A single glutamine stands among the leucines, aromatic rings and charged side chains of a helical patch on ribose 5-phosphate isomerase from Clostridium. That patch was the target site, and the binder was a 120-residue nanobody.

Target sequence: MYNSNKYENIISAICKVKGITKEELYKILKDKDCKYLMFLLLNKNKCLNIDFINRDFSINSKRIVNNNIRKAQEKLLINKEFREIYFGLQDELDKRCDI

Starting nanobody: EVQLVESGGGLVQPGGSLRLSCTTSTSDYYILAQGWYRQAPGKQRELVASILLLDTTKYADSMKGRFTISRDNARNTVFLEMNNLTTEDTAVYYCNAQAADRGGDLYDYWGQGTQVTVSS

Predicted structure:
Amino acid sequence: MYNSNKYENIISAICKVKGITKEELYKILKDKDCKYLMFLLLNKNKCLNIDFINRDFSINSKRIVNNNIRKAQEKLLINKEFREIYFGLQDELDKRCDI
Amino acid sequence: EVQLVESGGGLVQPGGSLRLSCTTSTSDYYILAQGWYRQAPGKQRELVASILLLDTTKYADSMKGRFTISRDNARNTVFLEMNNLTTEDTAVYYCNAQAADRGGDLYDYWGQGTQVTVSS
Repeated sequence: MYNSNKYENIISAICKVKGITKEELYKILKDKDCKYLMFLLLNKNKCLNIDFINRDFSINSKRIVNNNIRKAQEKLLINKEFREIYFGLQDELDKRCDI
Repeated sequence: EVQLVESGGGLVQPGGSLRLSCTTSTSDYYILAQGWYRQAPGKQRELVASILLLDTTKYADSMKGRFTISRDNARNTVFLEMNNLTTEDTAVYYCNAQAADRGGDLYDYWGQGTQVTVSS
């Protein structure tokens, strides 16, 4: 069961770390690193829902989502800076996960 | 630390099947990938299969279709199901984990290995 507030908190955390607005995030998703971070964080936090992703980003293909997740996981294995950003975002989300 | 314990190896006839298990324990590390490698006598260790953080799988080309990697997160266990085995599959099979510390440095961890012997 997906919580829409948790989804929105993840989007906001990405925006804060990248120093961009939510509107800019929607436009930047054609740029791969932000998209990869989004899919990794949404899936890790059990918020990867195709309906929300289609609503916000016009991505309605599970094949496209799965391809991006695969590429994002591969980048985590080869790129230390990307790992540092991903773990920093997840740590920030964990700090906000109380009560 | 990351610790890996393999089981399930043994002697099997050609055409037979085996299921390998690898139980993982960890503290202070993020597991990004797990997999199976094998090493036959006199040969280099080679990838058999891997499974990534979100259950994406990869197989060496020669193993695809005969071997299946899967994971049970509740038991912290990764499996390799090996079917239609031949004598060329005889090797020591090693469980591997790629794990990152909080600083983002990535390390490989290995089990002790489990022997698979395919013989008449």

All structures and outcomes here were computed, and none was measured. Numbering runs sequentially along each chain, not by an antibody scheme. Each round made replacements in the parent, the best nanobody so far.

## Round 1: L53F

L53F, in CDR2, brought a large predicted gain. The starting nanobody had no reliable pose, whereas Phe53 settled against the target's Leu40, Gln73, Leu76 and Tyr86 and hydrogen-bonded to Gln73 through its backbone. The ring probably filled this mostly hydrophobic surface better than leucine. This variant became the parent.

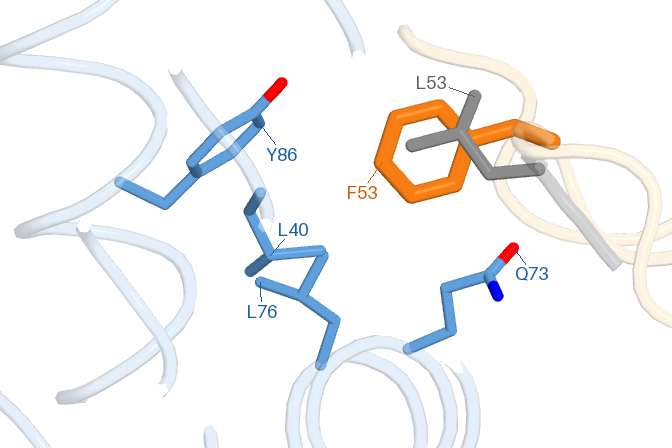
L53F beside the target's Leu40, Gln73, Leu76 and Tyr86, with the old side chain gray, the new one orange and target residues blue. Only one of the repeated predictions is pictured each time, with dashes for its possible hydrogen bonds; the discussion ignores those that don't recur across predictions.

## Round 2: L54H

With L54H, also in CDR2, the modelled interface deteriorated sharply. Leu54 had touched the target's Leu40, Asn43, Lys44, Ile69 and Gln73, with a backbone hydrogen bond to Gln73. Histidine added a hydrogen bond to Asn43 but lost Leu40 and Lys44, suggesting that the packing was worth more.

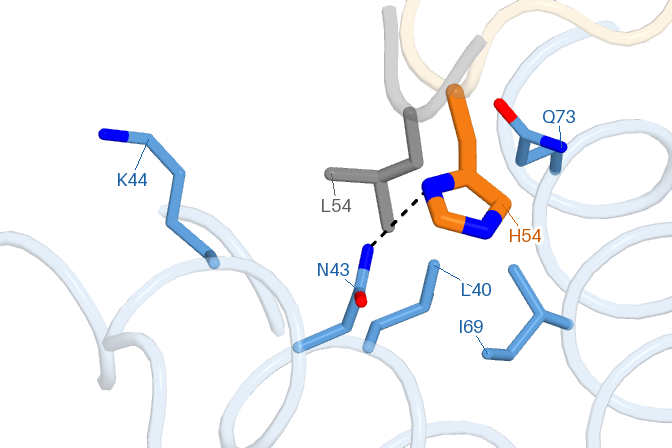
L54H with the target's Leu40, Asn43, Lys44, Ile69 and Gln73.

## Round 3: Y30V

Y30V, in CDR1, left predicted binding essentially unchanged. Tyr30 had rested on the target's Phe87 and hydrogen-bonded to Asp91. Valine kept only the Phe87 contact, so that hydrogen bond seemed dispensable. The parent was retained.

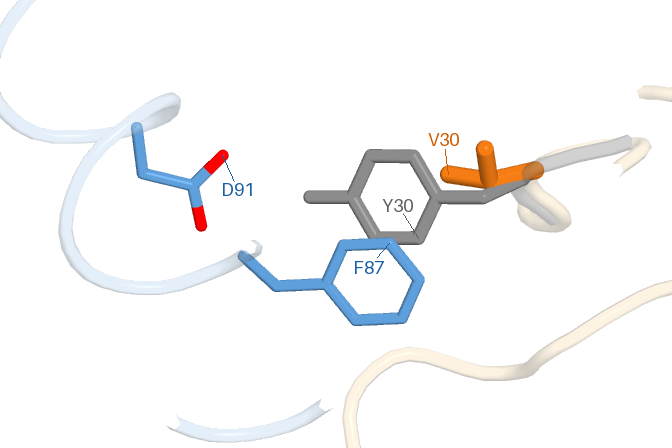
Y30V near the target's Phe87 and Asp91.

## Round 4: D101Q and G104I

The CDR3 pair D101Q and G104I was predicted to destabilize the complex. Asp101 had only grazed the target's Phe87, and glutamine made no lasting contact. Isoleucine gave up Gly104's backbone hydrogen bond to the target's Arg83, and the binder's Gln98 left Leu77. The loop may have shifted, but neither replacement could be blamed alone.

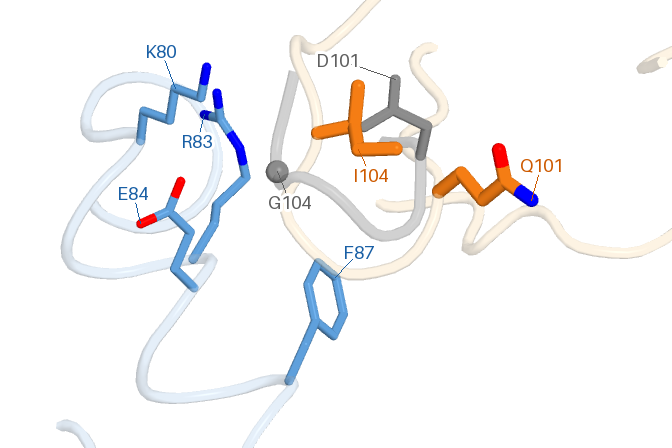
D101Q and G104I with the target's Lys80, Arg83, Glu84 and Phe87.

## Round 5: G104S and D105A

Together, G104S and D105A made no clear difference to the modelled interface. Ser104 preserved the backbone bond to the target's Arg83 and added packing on Arg83 and Glu84, while Ala105 forfeited the salt bridge to Lys80. Either the effects cancelled or both were small, and neither replacement was kept.

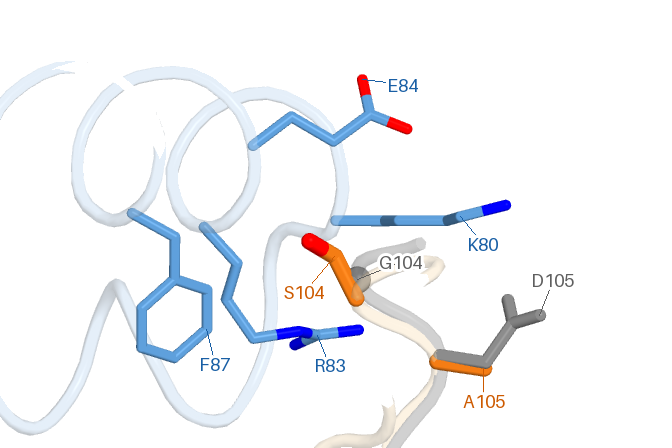
G104S and D105A with the target's Lys80, Arg83, Glu84 and Phe87.

## Round 6: Y30F and F53W

The variant with Y30F and F53W was expected to be a much weaker binder. Phe30 stayed on the target's Phe87 but could not hydrogen-bond to Asp91. Trp53 traded packing on Leu40 and Gln73 for Lys44, and the binder's Leu54 also lost Leu40. Since valine had been tolerated at position 30, the bulky indole was the likelier cause, though it was not tested alone.

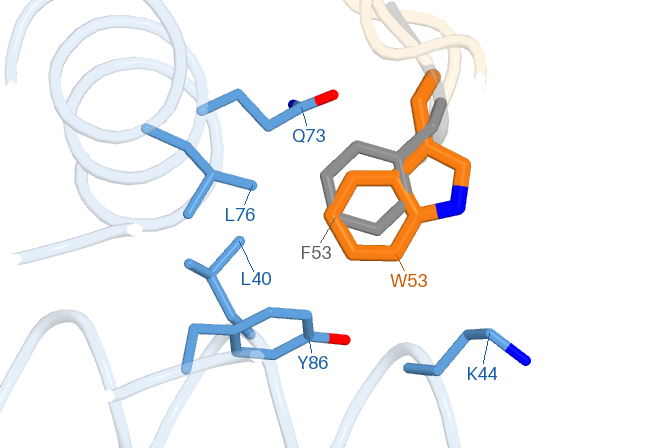
F53W with the target's Leu40, Lys44, Gln73, Leu76 and Tyr86.

## Round 7: Y30R and G103R

Y30R and G103R, in CDR1 and CDR3, were predicted to stabilize the complex. Arg30 still lay against the target's Phe87 and replaced the hydrogen bond to Asp91 with a salt bridge. Arg103, like the glycine before it, only brushed Lys80 and Glu84. The new charge pair was a plausible explanation, but the two effects were not separated. Both arginines passed into the new parent.

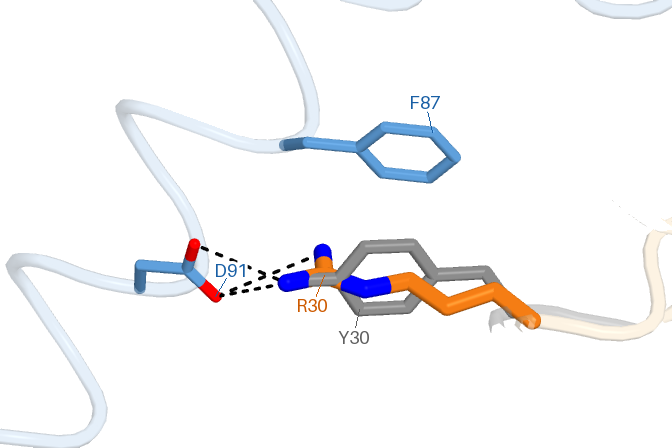
Y30R beside the target's Phe87 and Asp91.

## Round 8: F53Y

F53Y produced neither a predicted gain nor a loss. Tyrosine hydrogen-bonded to the target's Tyr86 and reached Lys44 and Phe87, but stopped packing on Leu40 and Gln73. The binder's Leu54 also lost Ile69, and its Ala100 lost Phe87. The exchange appeared even, and Phe53 stayed.

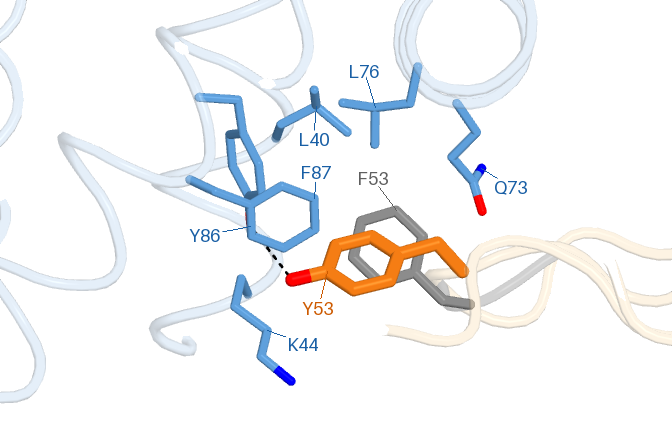
F53Y among the target's Leu40, Lys44, Gln73, Leu76, Tyr86 and Phe87.

## Round 9: L54F

L54F gave a predicted loss. Phenylalanine kept all of leucine's target partners, but the neighbouring Phe53 no longer packed on the target's Gln73 and Leu76. A second ring apparently fitted at the expense of the first.

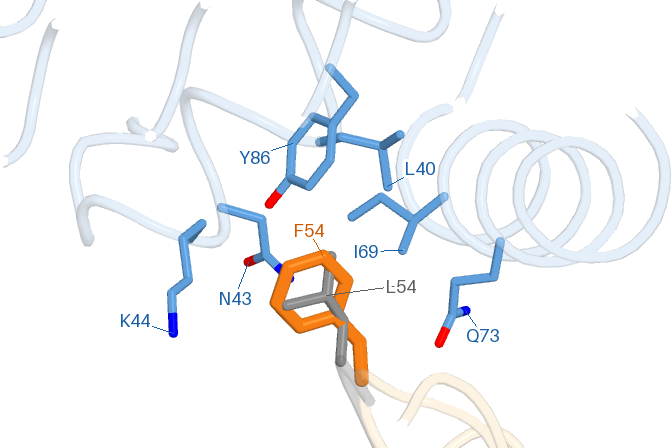
L54F with the target's Leu40, Asn43, Lys44, Ile69, Gln73 and Tyr86.

## Round 10: D105S

The modelled interface held steady with D105S. Serine lost the salt bridge to the target's Lys80 and only skimmed Lys80 and Arg83. As round 5 had hinted, this bridge seemed to add little, perhaps because water competes well for exposed charges. Asp105 remained in the parent.

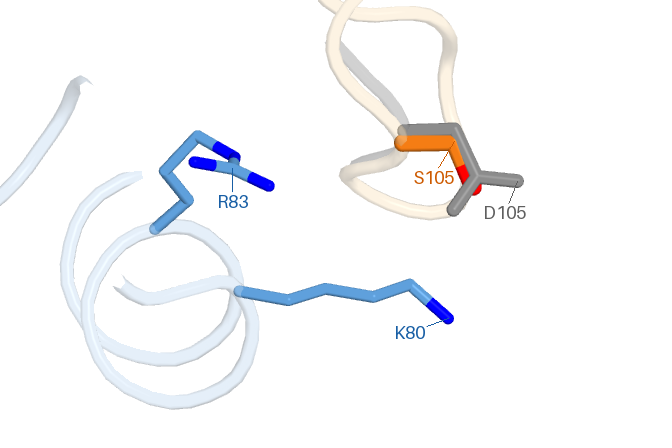
D105S near the target's Lys80 and Arg83.

## Round 11: L54E

L54E was expected to make a weaker binder. Glutamate hydrogen-bonded to the target's Asn43 and still touched Lys44 and Gln73, but let go of Leu40 and Ile69. As with histidine, a polar bond did not seem to repay lost hydrophobic contact.

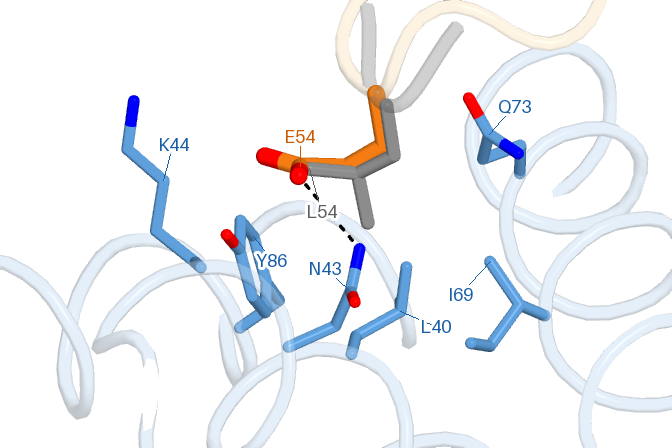
L54E with the target's Leu40, Asn43, Lys44, Ile69, Gln73 and Tyr86.

## Round 12: L54K and G104D

Combining L54K with G104D caused a large predicted loss. No reliable pose emerged, so new contacts could not be read. Lysine may have been ill-suited to leucine's place near the target's Lys44, and aspartate may have disturbed the backbone bond to Arg83. Their shares were unknown.

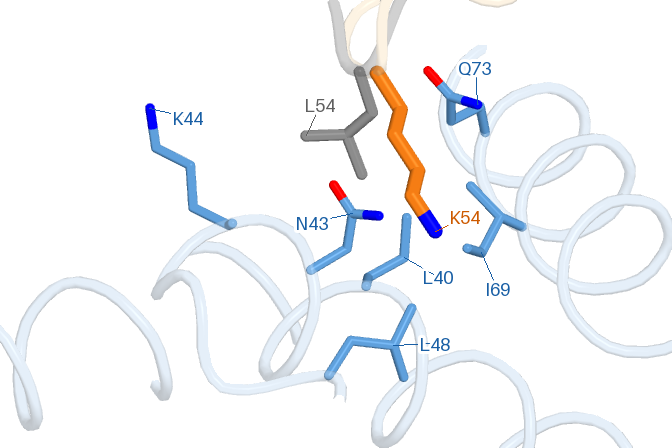
L54K, laid onto the parent's pose, with the target's Leu40, Asn43, Lys44, Leu48, Ile69 and Gln73.

## Round 13: Q98K

With Q98K, in CDR3, the modelled interface improved. Glutamine and lysine both packed on the target's Leu77, so the contacts did not explain the gain. Lys98 was carried forward in the new parent.

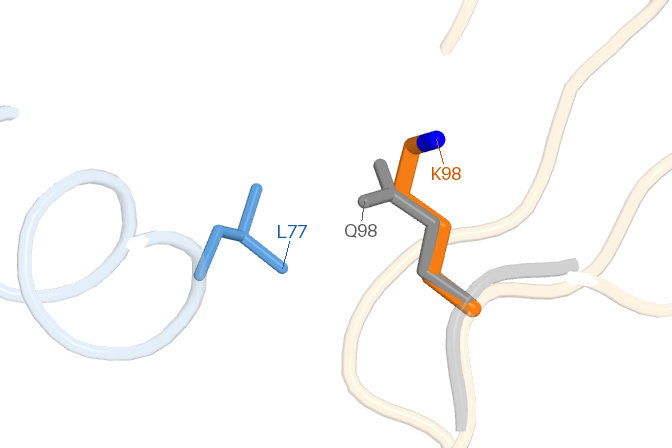
Q98K beside the target's Leu77.

## Round 14: L32F and G104W

L32F and G104W were predicted to destabilize the complex severely. Leu32, in CDR1, had touched the target's Leu76, Leu77, Arg83 and Phe87, and phenylalanine lost Leu77. Trp104 kept the backbone bond to Arg83 and spread over Arg83, Glu84 and Phe87. The binder's Leu106 gained Arg83, while its Ala100 lost Phe87. Two larger side chains may have crowded the same area.

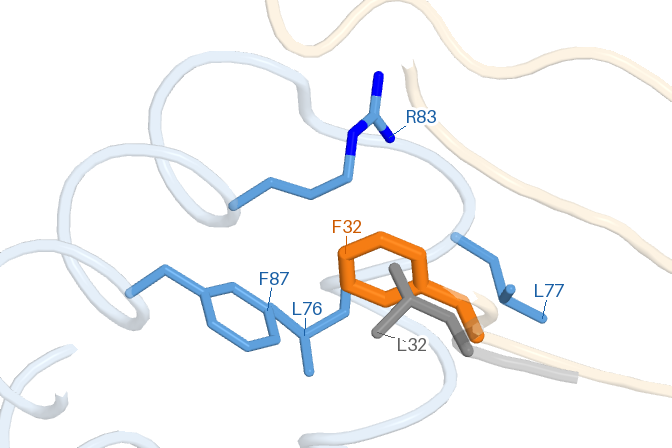
L32F with the target's Leu76, Leu77, Arg83 and Phe87.

## Round 15: L54R

A large predicted loss followed L54R. Arginine made only glancing contact with the target's Asn43, Lys44 and Lys46, and leucine's backbone bond to Gln73 was gone. The binder's Phe53 lost both Leu40 and its own bond to Gln73. A long cation probably fitted poorly here, especially near two lysines.

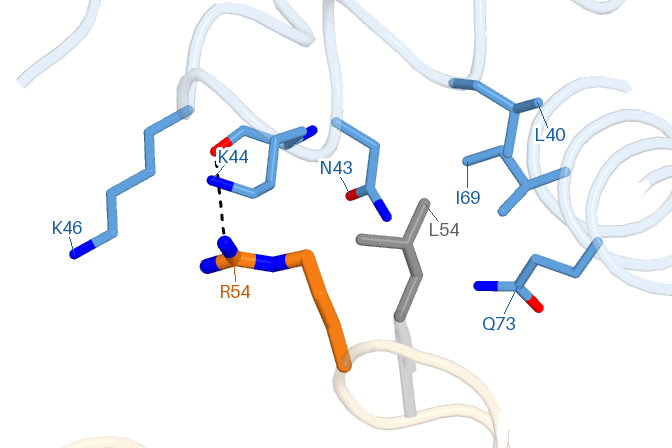
L54R with the target's Leu40, Asn43, Lys44, Lys46, Ile69 and Gln73.

## Round 16: L106W

The L106W variant, altered in CDR3, was expected to be a far weaker binder. Leucine had packed on the target's Leu77, whereas tryptophan hydrogen-bonded to its backbone. Over in CDR2, Phe53 left the target's Leu40 and Gln73 for Lys44 and Phe87, suggesting that the added bulk shifted the whole nanobody.

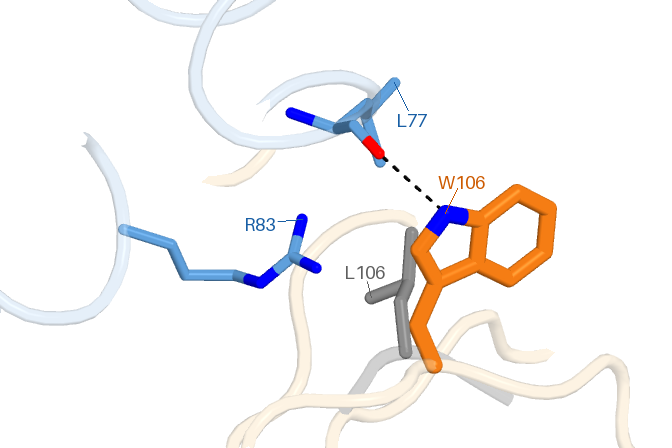
L106W near the target's Leu77 and Arg83.

## Round 17: L54Y

L54Y made the modelled interface deteriorate markedly. Tyrosine hydrogen-bonded to the backbone of the target's Leu40 and kept leucine's partners except Asn43, but the binder's Phe53 lost Leu40 and Tyr86. As in round 9, a ring here appeared to displace its neighbour.

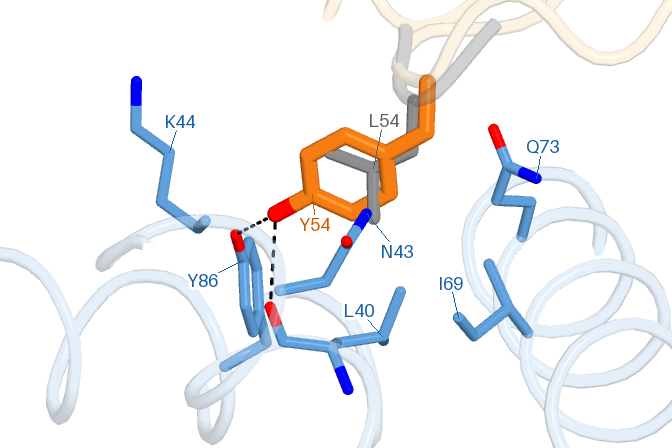
L54Y with the target's Leu40, Asn43, Lys44, Ile69, Gln73 and Tyr86.

## Round 18: R30L and L32R

R30L with L32R was predicted to destabilize the complex greatly, and no dependable pose was found. Leu30 could not form a salt bridge to the target's Asp91, and Arg32 put a charge where leucine had met Leu76, Leu77, Arg83 and Phe87. Valine's earlier tolerance at position 30 made Arg32 the stronger suspect, without proving it.

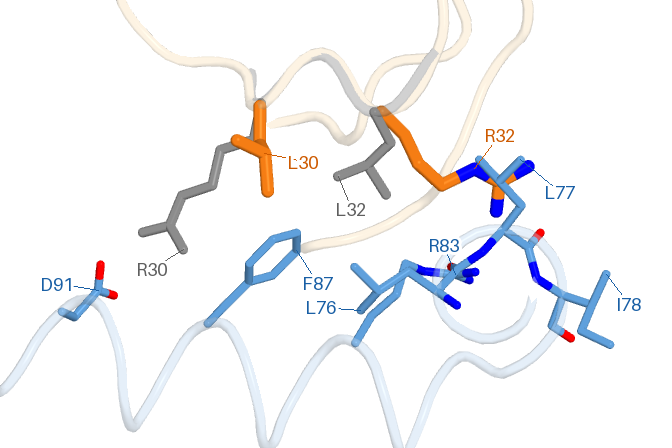
R30L and L32R, laid onto the parent's pose, with the target's Leu76, Leu77, Ile78, Arg83, Phe87 and Asp91.

## Round 19: L54T

L54T resulted in a large predicted loss. Threonine added a hydrogen bond to the target's Gln73 and kept Ile69, but seemed too short to reach Leu40, Asn43 and Lys44. The binder's Phe53 also lost Gln73, and its Thr56 lost Arg70.

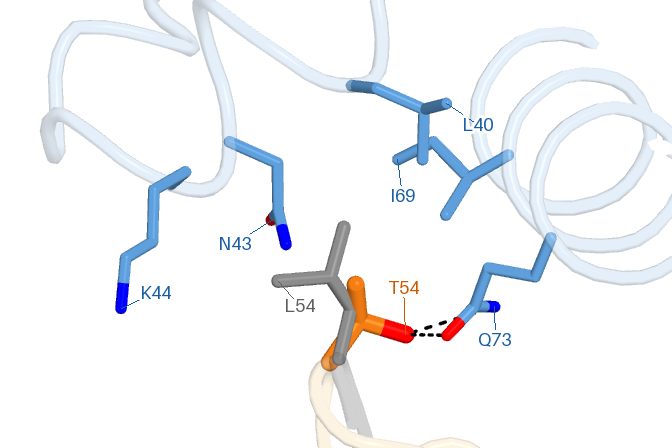
L54T with the target's Leu40, Asn43, Lys44, Ile69 and Gln73.

## What the predictions favor

The best design was the parent from round 13, carrying Y30R, L53F, Q98K and G103R. It had a confidently modelled interface and was expected to be a much stronger binder than the start.

Final nanobody: EVQLVESGGGLVQPGGSLRLSCTTSTSDYRILAQGWYRQAPGKQRELVASILFLDTTKYADSMKGRFTISRDNARNTVFLEMNNLTTEDTAVYYCNAKAADRRGDLYDYWGQGTQVTVSS

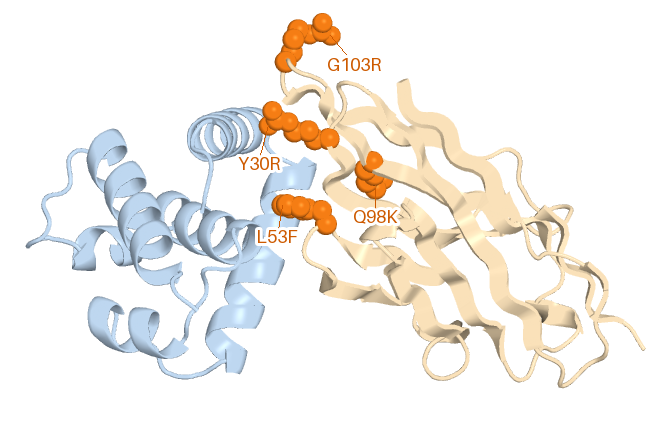
The whole final complex, with the target pale blue, the binder pale orange and side chains that differ from the start as orange spheres.

The predictions favored a CDR2 fitted closely around the target's glutamine, Gln73. The binder's Phe53 and Leu54 bonded to it through their backbones and covered the surface around Leu40, supported by Leu52 and Thr56. Position 53 suited phenylalanine or tyrosine. Position 54 favored leucine over every aromatic, polar or charged alternative tried.

A second patch, around the target's Leu76, Leu77 and Phe87, was met by the binder's compact Leu32, Ala33, Ala100 and Leu106, with lysine preferred to glutamine at position 98. At the edge, the models favored Arg30 facing the target's Asp91, accompanied by Arg103. Glycine or serine at binder position 104 preserved the backbone bond to Arg83, while Asp105's salt bridge appeared optional.

The predictions argued against trading hydrophobic packing at binder positions 54 and 106 for a hydrogen bond. They also cautioned against tryptophan at 53, bulk or charge at 32 and bulk at 104, although those were tested only in pairs.